A nanobody against a bacterial DUF7508 domain

The chemical problem at this site is to cover a few greasy and aromatic groups without stranding the polar ones around them. A target loop presents a leucine and a phenylalanine, the neighbouring helices carry charged and hydrogen-bonding side chains, and the strands contribute tyrosines. The target is a bacterial DUF7508 domain-containing protein, and the sequence may cover just one domain of it. All structures and binding effects here are computed rather than measured, so they may be mistaken.

Target sequence: MQLRLTRPWRDLNEAEVSRLPGQLGVYELADEDGQVIYVGYAGGKSLFGLRSAVQGHIGSTRAARFRYEVNSQYMSRYHELLMLHARDDGDIPELNRATHSRRPSPVG

Starting nanobody: DVQLVESGGGSVQAGGSLRLSCAASGRTFRIVVLAWFRQAPGKEREFVVAILRLLGATSYADSVKGRFTISVDNAKDTVYLQMNSLKPEDTAVYYCAAEPAHFGGSGDFDYWGLGTQVTVSS

This is the structural model for those sequences.
Amino acid sequence: MQLRLTRPWRDLNEAEVSRLPGQLGVYELADEDGQVIYVGYAGGKSLFGLRSAVQGHIGSTRAARFRYEVNSQYMSRYHELLMLHARDDGDIPELNRATHSRRPSPVG
Amino acid sequence: DVQLVESGGGSVQAGGSLRLSCAASGRTFRIVVLAWFRQAPGKEREFVVAILRLLGATSYADSVKGRFTISVDNAKDTVYLQMNSLKPEDTAVYYCAAEPAHFGGSGDFDYWGLGTQVTVSS
């Protein structure tokens, strides 16, 4: 069963981001054409959850829209979404590739 | 990169007030959360309060609710901590911290000031 995010896309702006829950989970960013360009998460140390995680992208990239899922198992879900994008689109999203190539993986 | 400099610490009698400032410089547009932590001698550093810089949402530790107020002046890249009704148990080094936008969403505070001492005598 394919488990993509199902919530509607919302415009990436302060008004829509202010309505995000302050809970843990995952999110996607899309450009004006609807192409997913980033998959992110709000981890257990986040004081404002998805709200702060998504807010950090306002105005900083080509991202135009976001969607999200509240999920306490955010790391598993995050990796699952990356794998779905790699399978369906031939690679992980553009901004994930840029971030991943800058830093080596953790030891071990 | 972001640099954080605290000021406003000092000594005060119980029941008194102090106002701490934390000036941020550098690539401050990347800052999402500004926070205050504190550490008393021989104890673990503890969370005090945070503010979501653009949206203004706040989160306070239970021990300071109603006594401490965080605010931010985005034009000056400065966060403030108004501390009222101070108690001896508030004695600690107070640290300013900043969470930048993250690709990966760790929620970690990457930037820290050197701290400012607050001493509350009975």
């Amino acid at each position: 069963m394919q488990l993509r995010l199902t919530r509607p896309w919302r415009d990436l702006n302060e008004a829509e981001v202010s309505r995000l829950p302050g809970q843990l989970g995952v999110y996607e960013l899309a450009d004006e054409d609807g192409q997913v360009i980033y998959v992110g998460y709000a981890g257990g140390k986040s004081l404002f959850g998805l709200r702060s995680a998504v807010q950090g992208h306002i105005g900083s990239t080509r991202a135009a829209r976001f969607r999200y899922e509240v999920n306490s198992q955010y790391m598993s879900r995050y990796h699952e979404l990356l794998m779905l994008h790699a399978r369906d689109d031939g690679d992980i999203p553009e901004l994930n590739r840029a971030t991943h190539s800058r830093r080596p993986s953790p030891v071990g | 990169d972001v640099q954080l400099v605290e000021s406003g610490g000092g000594s005060v009698q119980a029941g008194g007030s102090l106002r701490l400032s934390c000036a941020a410089s550098g690539r401050t547009f990347r800052i999402v959360v500004l926070a205050w932590f504190r550490q008393a001698p021989g104890k673990e550093r503890e969370f005090v309060v945070a503010i979501l810089r653009l949206l203004g949402a706040t989160s306070y530790a239970d021990s300071v609710k109603g006594r401490f107020t965080i605010s931010v002046d985005n034009a000056k890249d400065t966060v403030y901590l108004q501390m009222n009704s101070l108690k001896p148990e508030d004695t600690a080094v107070y640290y300013c911290a900043a969470e930048p936008a993250h690709f990966g969403g760790s929620g970690d505070f990457d930037y820290w000031g050197l701290g400012t001492q607050v001493t509350v005598s009975s």

Numbering runs sequentially along each chain and follows no antibody scheme. At the start, the binder's V33, A50, L52, A57 and S59 gather around target F48, while its F47 and F109 meet target L47 and its CDR3 reaches target Y38, Y41 and H57. Each step modifies the running best, initially this sequence.

Step 1. L52->F, in CDR2, makes the modelled interaction much weaker. The leucine lies against target F48, R51, S52 and Q55, whereas the variant has no reliable docked structure. Phenylalanine is just as hydrophobic but longer and flatter, so the likely difficulty is fitting a rigid ring among those neighbours. The leucine stays.

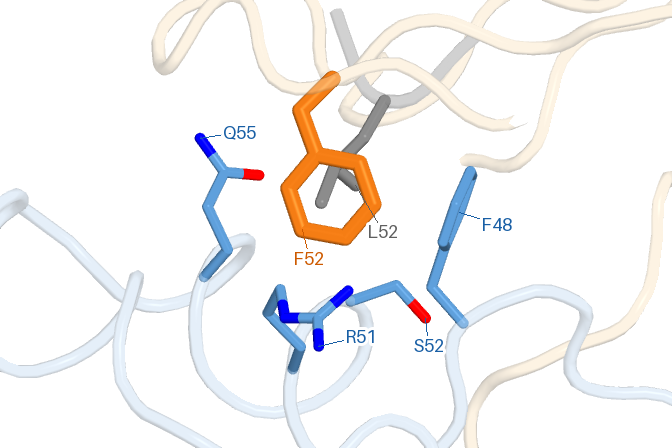
Binder L52->F beside target F48, R51, S52 and Q55, with the old side chain gray, the new one orange and target residues blue. Each close-up shows one of several predicted models, with close polar atoms joined by dashes; some don't hold up in repeat predictions, and the text doesn't count them.

Step 2. With L55->R, also in CDR2, predicted binding is about the same. Leucine spreads over target E14, V17, S18, R51 and Q55; arginine concentrates on S18, touching it and forming a hydrogen bond. That polar contact, together with arginine's long aliphatic stem, may offset the lost packing. The change is not kept.

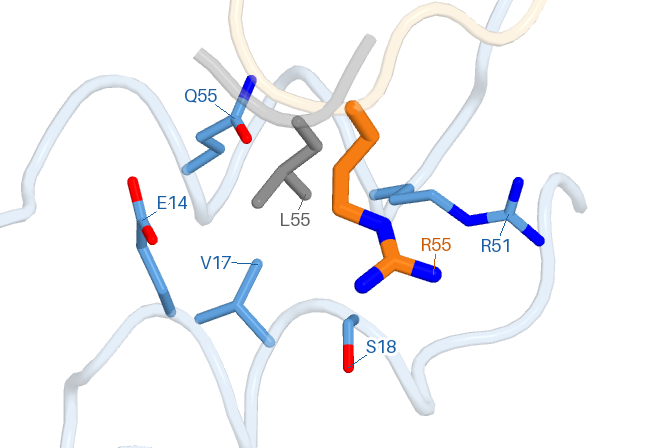
Binder L55->R with target E14, V17, S18, R51 and Q55.

Step 3. V32->Y, A50->I, S106->F and D108->Y together are far inferior by the score. Beforehand, V32 in CDR1 rests on target S52 and A50 in CDR2 on target F48. In CDR3, S106 grazes target Y41 and G43, and D108 forms a salt bridge with target K45. The variant cannot be placed with confidence. Every change adds bulk and one removes a charge pair, so crowding is plausible, but no single culprit emerges. All are discarded.

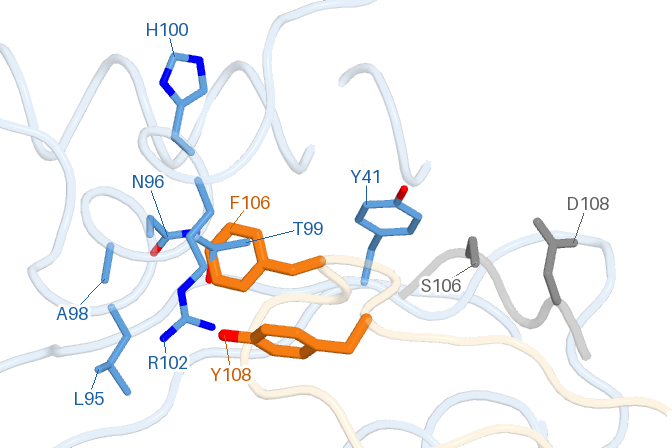
Binder S106->F and D108->Y, laid onto the earlier design's pose, near target Y41, L95, N96, A98, T99, H100 and R102.

Step 4. The pair L52->N and H102->M is predicted to bind far more weakly and is dropped. Asparagine puts a polar amide where leucine covered target F48, while the original H102 in CDR3 only brushes target Y27, Y38 and H57. No dependable pose results. I suspect position 52, given its fuller contacts, though the two changes are not separated.

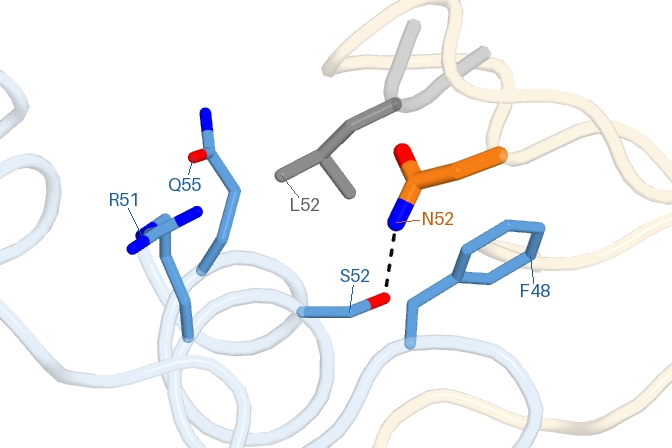
Binder L52->N among target F48, R51, S52 and Q55.

Step 5. When A50->L is combined with F103->Y, the modelled interaction gets much weaker. A50 offers just a methyl group to target F48, and F103 in CDR3 lies against target Y38, H57 and T99. The variant's placement is uncertain. Leucine could overfill the space beside F48, or the added hydroxyl could be awkward; this step cannot distinguish them. Neither is retained.

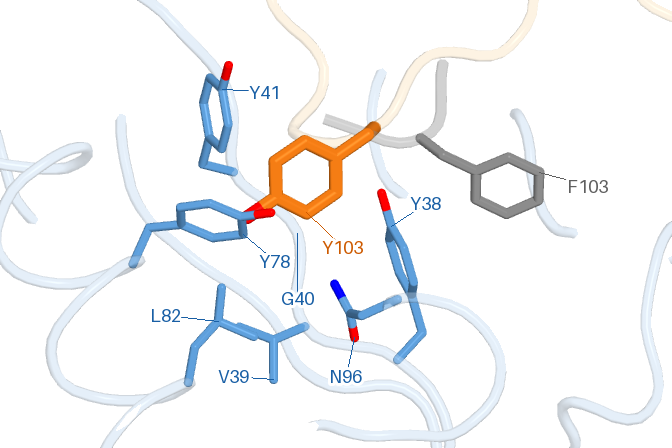
Binder F103->Y, laid onto the earlier design's pose, with target Y38, V39, G40, Y41, Y78, L82 and N96.

Step 6. V33->F with L54->V scores as far inferior, leaving the running best unchanged. V33 in CDR1 contacts target F48, and L54 in CDR2 contacts target Q55. One side chain grows while the other shortens, and the model finds no convincing complex. A clash near F48 or lost reach toward Q55 could each contribute.

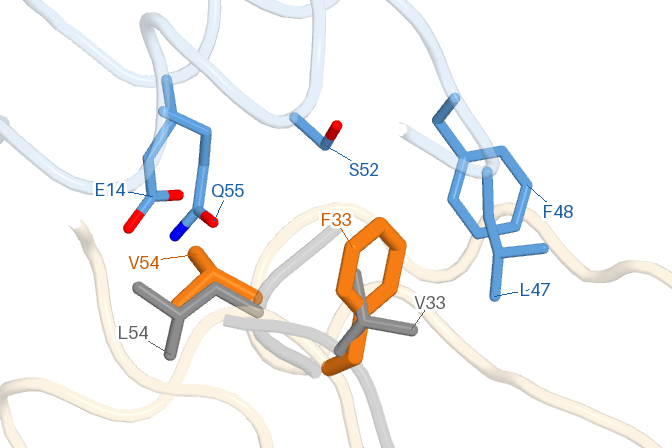
Binder V33->F and L54->V with target E14, L47, F48, S52 and Q55.

Step 7. For V33->I plus L55->T, the prediction is weaker binding. Isoleucine adds only one carbon to the side chain facing target F48, while threonine shortens the one spanning target E14, V17 and their neighbours and makes it more polar. Without a trustworthy pose, I cannot say which matters. Both are set aside.

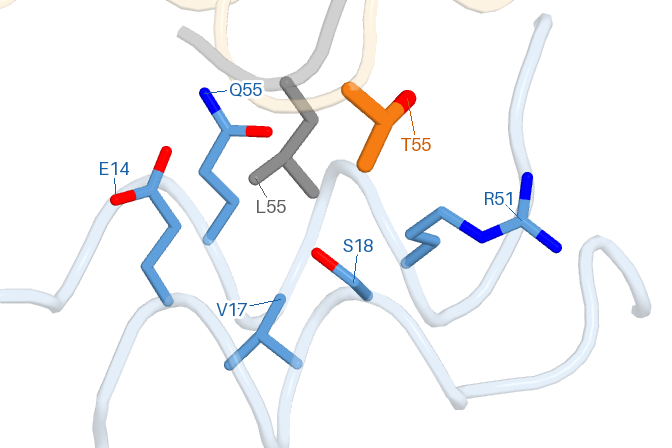
Binder L55->T beside target E14, V17, S18, R51 and Q55.

Step 8. Making V32->T, L55->N, F103->Y and G104->M at once leaves the modelled interaction much weaker. The first three add polar groups at contacts with target S52, the patch around V17 and the patch around Y38, respectively. The last replaces a CDR3 glycine whose backbone hydrogen-bonds to target Y38 and Y41. Docking becomes unreliable, the cause cannot be assigned, and nothing carries forward.

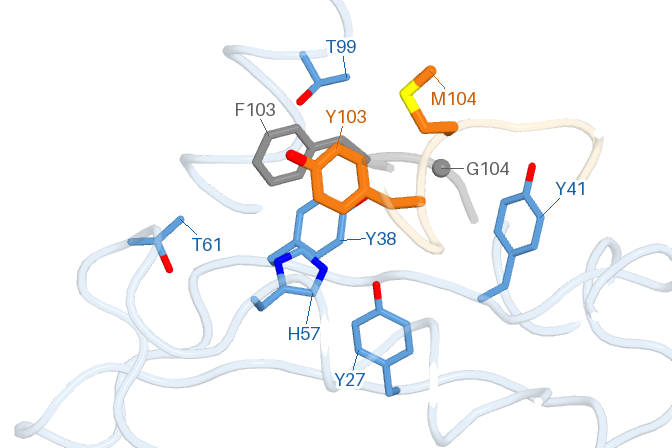
Binder F103->Y and G104->M, laid onto the earlier design's pose, near target Y27, Y38, Y41, H57, T61 and T99.

Step 9. L52->D and D108->E give a design predicted to bind much more weakly, again without a credible pose. Glutamate preserves the charge that paired with target K45, though at greater length. Aspartate brings a charge against target F48, where shedding water would be costly even with target R51 nearby. All three replacements of L52 now accompany large losses, suggesting that both its shape and its hydrophobicity matter. The pair is rejected.

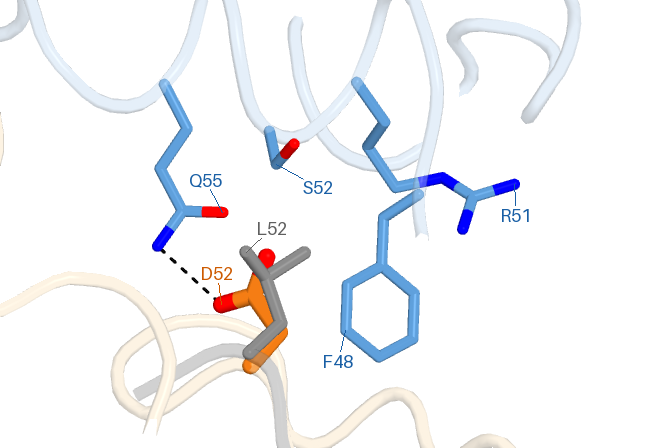
Binder L52->D with target F48, R51, S52 and Q55.

Step 10. A57->W in CDR2 leaves the score essentially level. Alanine touches target F48; tryptophan keeps that contact and also reaches target R51. There seems to be room for a large ring here, but the extra contact brings no clear predicted benefit, so alanine remains.

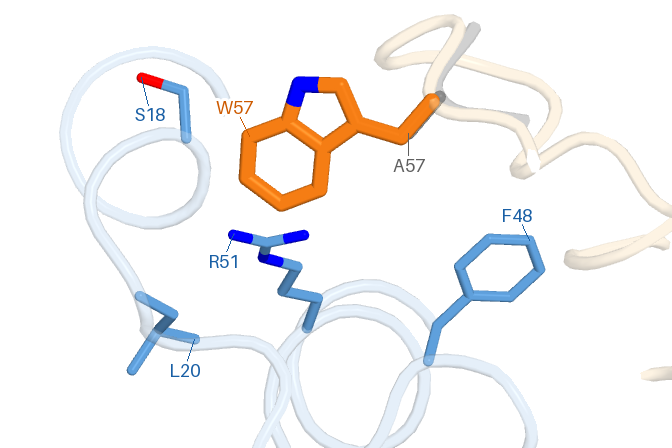
Binder A57->W near target S18, L20, F48 and R51.

Step 11. G104->M on its own has little effect on predicted binding. The glycine's backbone hydrogen bonds to target Y38 and Y41 give way to methionine packing against target T99, perhaps a roughly even exchange. This change alone therefore does not explain step 8. It is not adopted.

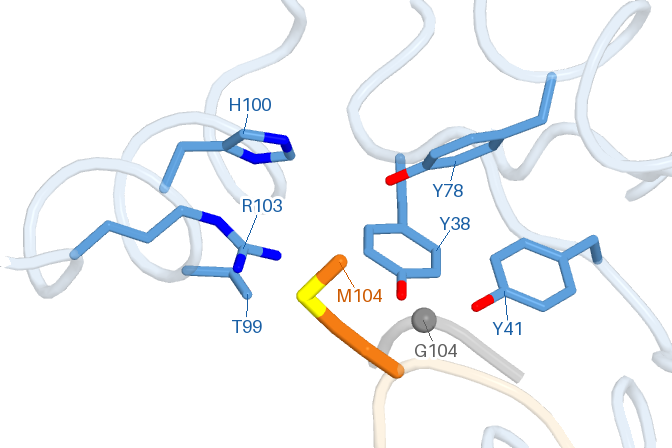
Binder G104->M with target Y38, Y41, Y78, T99, H100 and R103.

Step 12. After V33->Y, the modelled interaction is much weaker. Valine's contact with target F48 is replaced by no well-defined arrangement at all. This single change suggests that the space is too tight for an aromatic ring, which also fits the losses accompanying phenylalanine and, less severely, isoleucine. Valine stays.

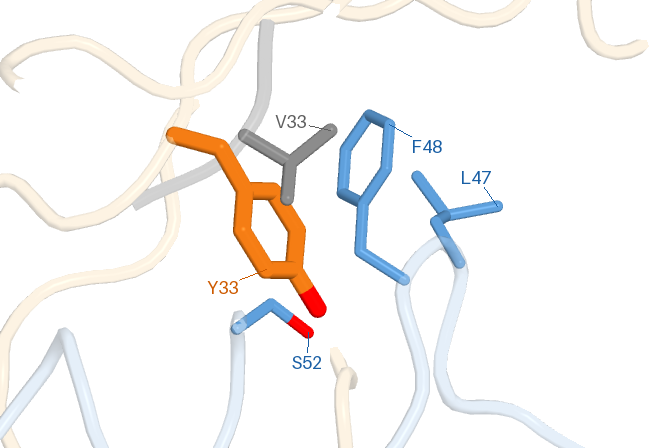
Binder V33->Y beside target L47, F48 and S52.

Step 13. A101->F, in CDR3, is predicted to bind more tightly. Alanine reaches only target G56, while phenylalanine covers both G56 and H57. Glycine leaves an open patch on a helix, and a flat ring can plausibly lie over it and meet the adjacent histidine. Elsewhere, binder L55 gains a backbone hydrogen bond to target Q55. This variant becomes the running best.

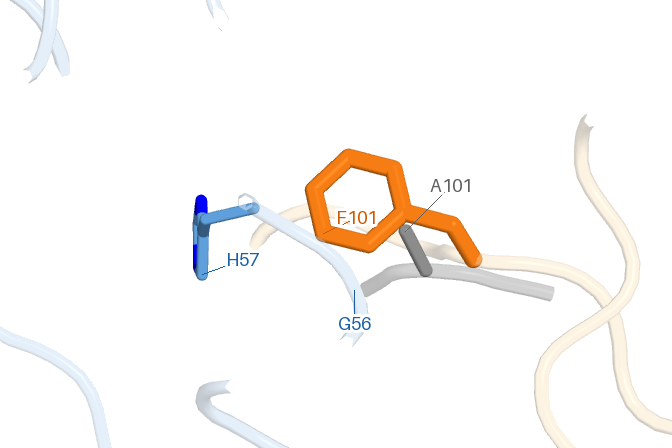
Binder A101->F with target G56 and H57.

Step 14. The CDR3 changes H102->R, F103->Y, S106->G and G107->S are together superior by the score, and all carry forward. Position 102 has no persistent target contact before or after. Y103 keeps phenylalanine's contacts with target Y38, H57 and T99. Position 106 shifts from grazing target K45 to grazing Y41, and position 107 goes from brushing K45 to resting on target S46. That contact or an altered loop shape may help, but credit belongs to the group. Tyrosine at 103 is evidently acceptable in this setting, which turns suspicion in step 5 toward A50->L.

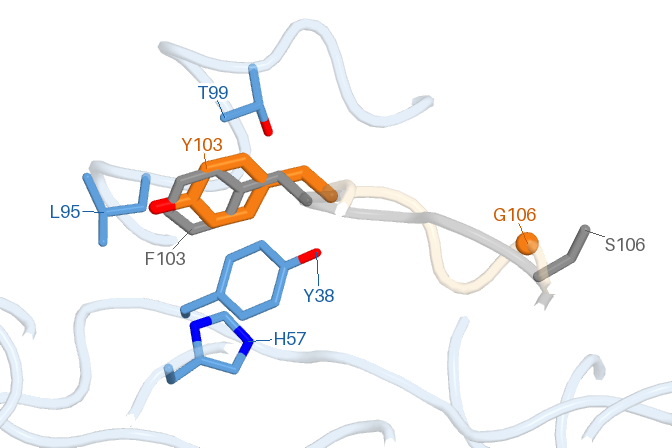
Binder F103->Y and S106->G with target Y38, H57, L95 and T99.

Step 15. T58->A, in CDR2, makes no appreciable difference to the modelled interaction. Either side chain only skims target F48, and neighbouring binder A57 loses its packing there without evident cost. This edge of the interface appears forgiving. The running best keeps threonine.

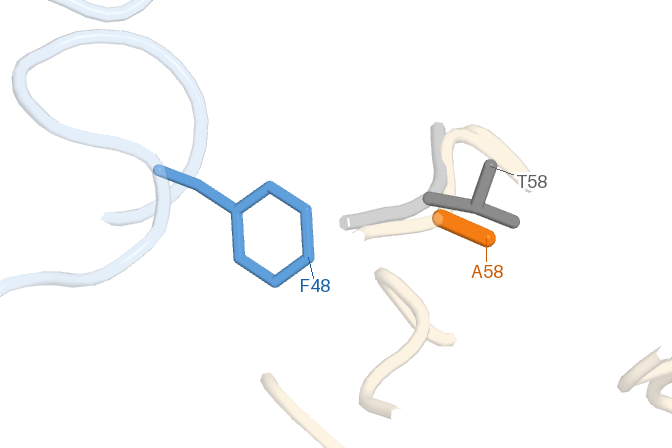
Binder T58->A near target F48.

Step 16. Predicted binding holds about steady with F29->S in CDR1. Neither residue makes lasting contact with the target, so removing the ring presumably costs the interface nothing. The change is not taken up.

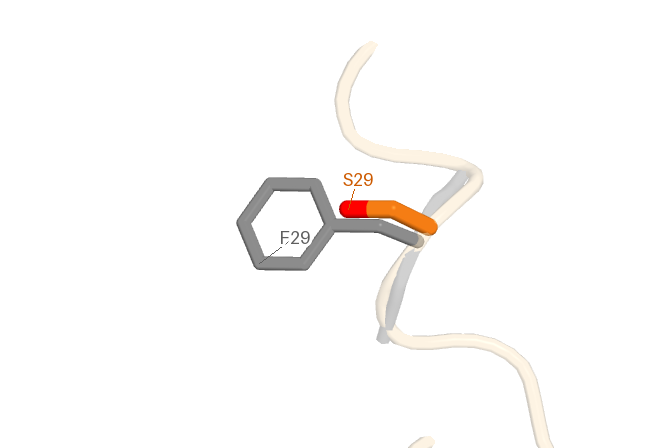
Binder F29->S, with no target residue close enough to draw.

Step 17. L54->V, L55->V, T58->S and G105->K produce a much weaker modelled interaction. In the running best, L54 reaches target E14, Q55 and I58; valine loses I58, though it adds a backbone hydrogen bond to Q55. V55 keeps target V17, R51 and its backbone bond, but trades packing on E14 and Q55 for S18. Position 58 still skims target F48, and K105 in CDR3 loses glycine's light touch on target Y41. Shortening both leucines is a plausible cause, although the lysine could also disturb its loop. None is kept.

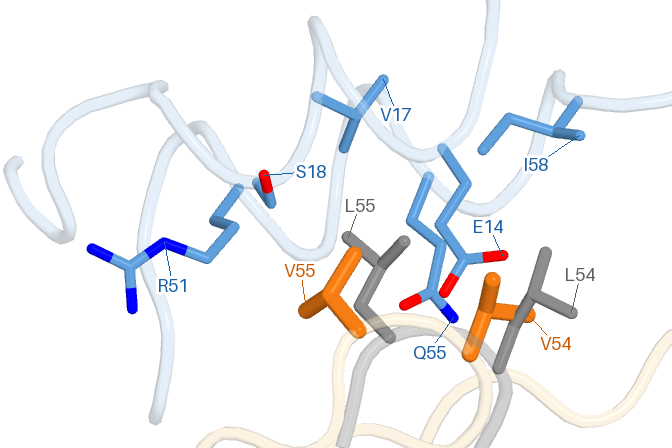
Binder L55->V and L54->V with target E14, V17, S18, R51, Q55 and I58.

Step 18. With A57->G and T58->A, the design is predicted to bind more tightly and becomes the running best. Both positions now make only glancing contact with target F48, while binder L54 gains a backbone hydrogen bond to target Q55. Since T58->A alone was neutral, the glycine seems to matter, by itself or through the pairing. Position 57 also tolerated tryptophan, so relief of crowding is unlikely; extra backbone freedom may instead let CDR2 settle against the helix.

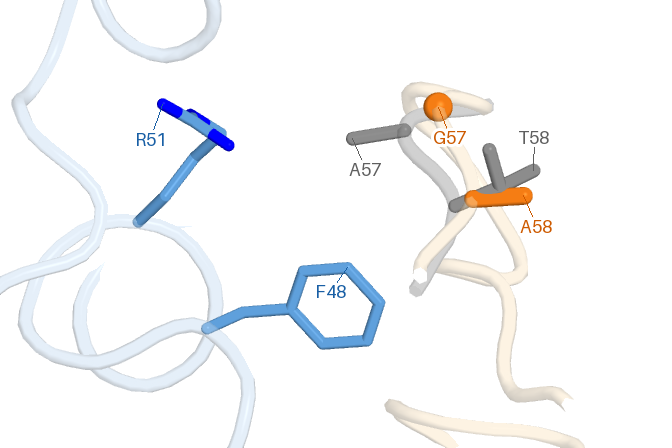
Binder A57->G and T58->A near target F48 and R51.

Step 19. L55->T with F101->Y is far inferior by the score and is discarded. Threonine keeps the backbone bond to target Q55 and adds another hydrogen bond to it, but packs only on E14 and S18, giving up V17 and R51. Y101 retains target G56 and loses H57. Binder L54 also loses its backbone bond to Q55, while binder S107 picks up target K45. The new contacts apparently fail to repay those lost, though the two changes cannot be judged separately.

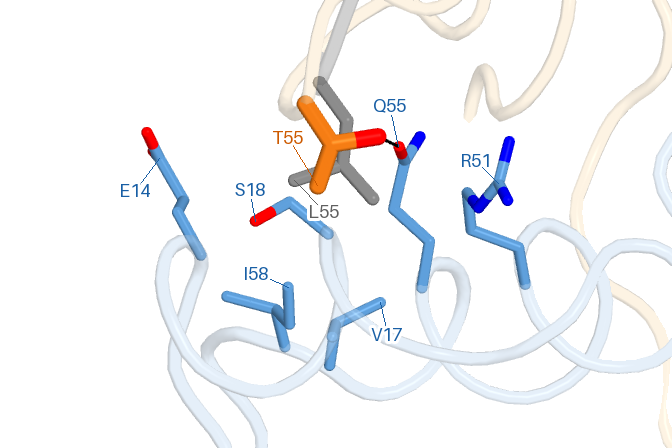
Binder L55->T with target E14, V17, S18, R51, Q55 and I58.

The best design overall comes from step 18 and carries A57->G, T58->A, A101->F, H102->R, F103->Y, S106->G and G107->S. It is far superior to the start by the score, and its interface is modelled with confidence.

Final nanobody: DVQLVESGGGSVQAGGSLRLSCAASGRTFRIVVLAWFRQAPGKEREFVVAILRLLGGASYADSVKGRFTISVDNAKDTVYLQMNSLKPEDTAVYYCAAEPFRYGGGSDFDYWGLGTQVTVSS

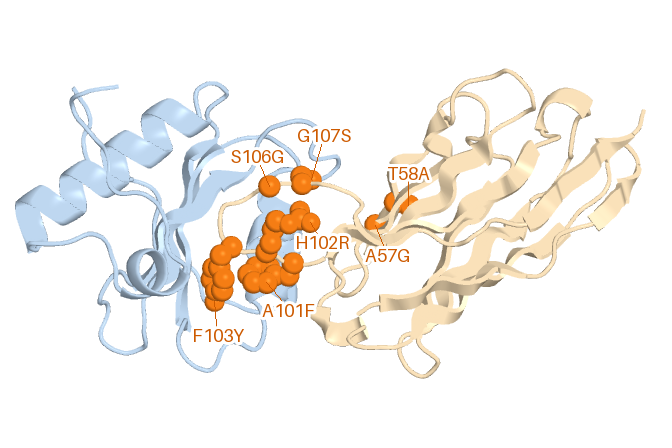
The whole final complex, with the target pale blue, the binder pale orange and side chains that differ from the start as orange spheres.

For this target, the predictions favor a closely fitted, mostly hydrophobic surround for F48, made by binder V33, A50, L52 and S59, with binder F47 and F109 covering target L47. They favor leucines at binder 54 and 55, backbone hydrogen bonds from these and V32 to target Q55, and glycine at 57 alongside A58. In CDR3, they favor phenylalanine at 101 over target G56 and H57, and an aromatic ring at 103 against target Y38, H57 and T99, with G104 bonding to the target's tyrosines and S107 meeting target S46. The clearest things to avoid are aromatic rings at binder 33 and 52. On less direct evidence, from combined changes, the predictions also disfavor polar residues at 52, extra bulk at 50 and shorter side chains at 54 and 55.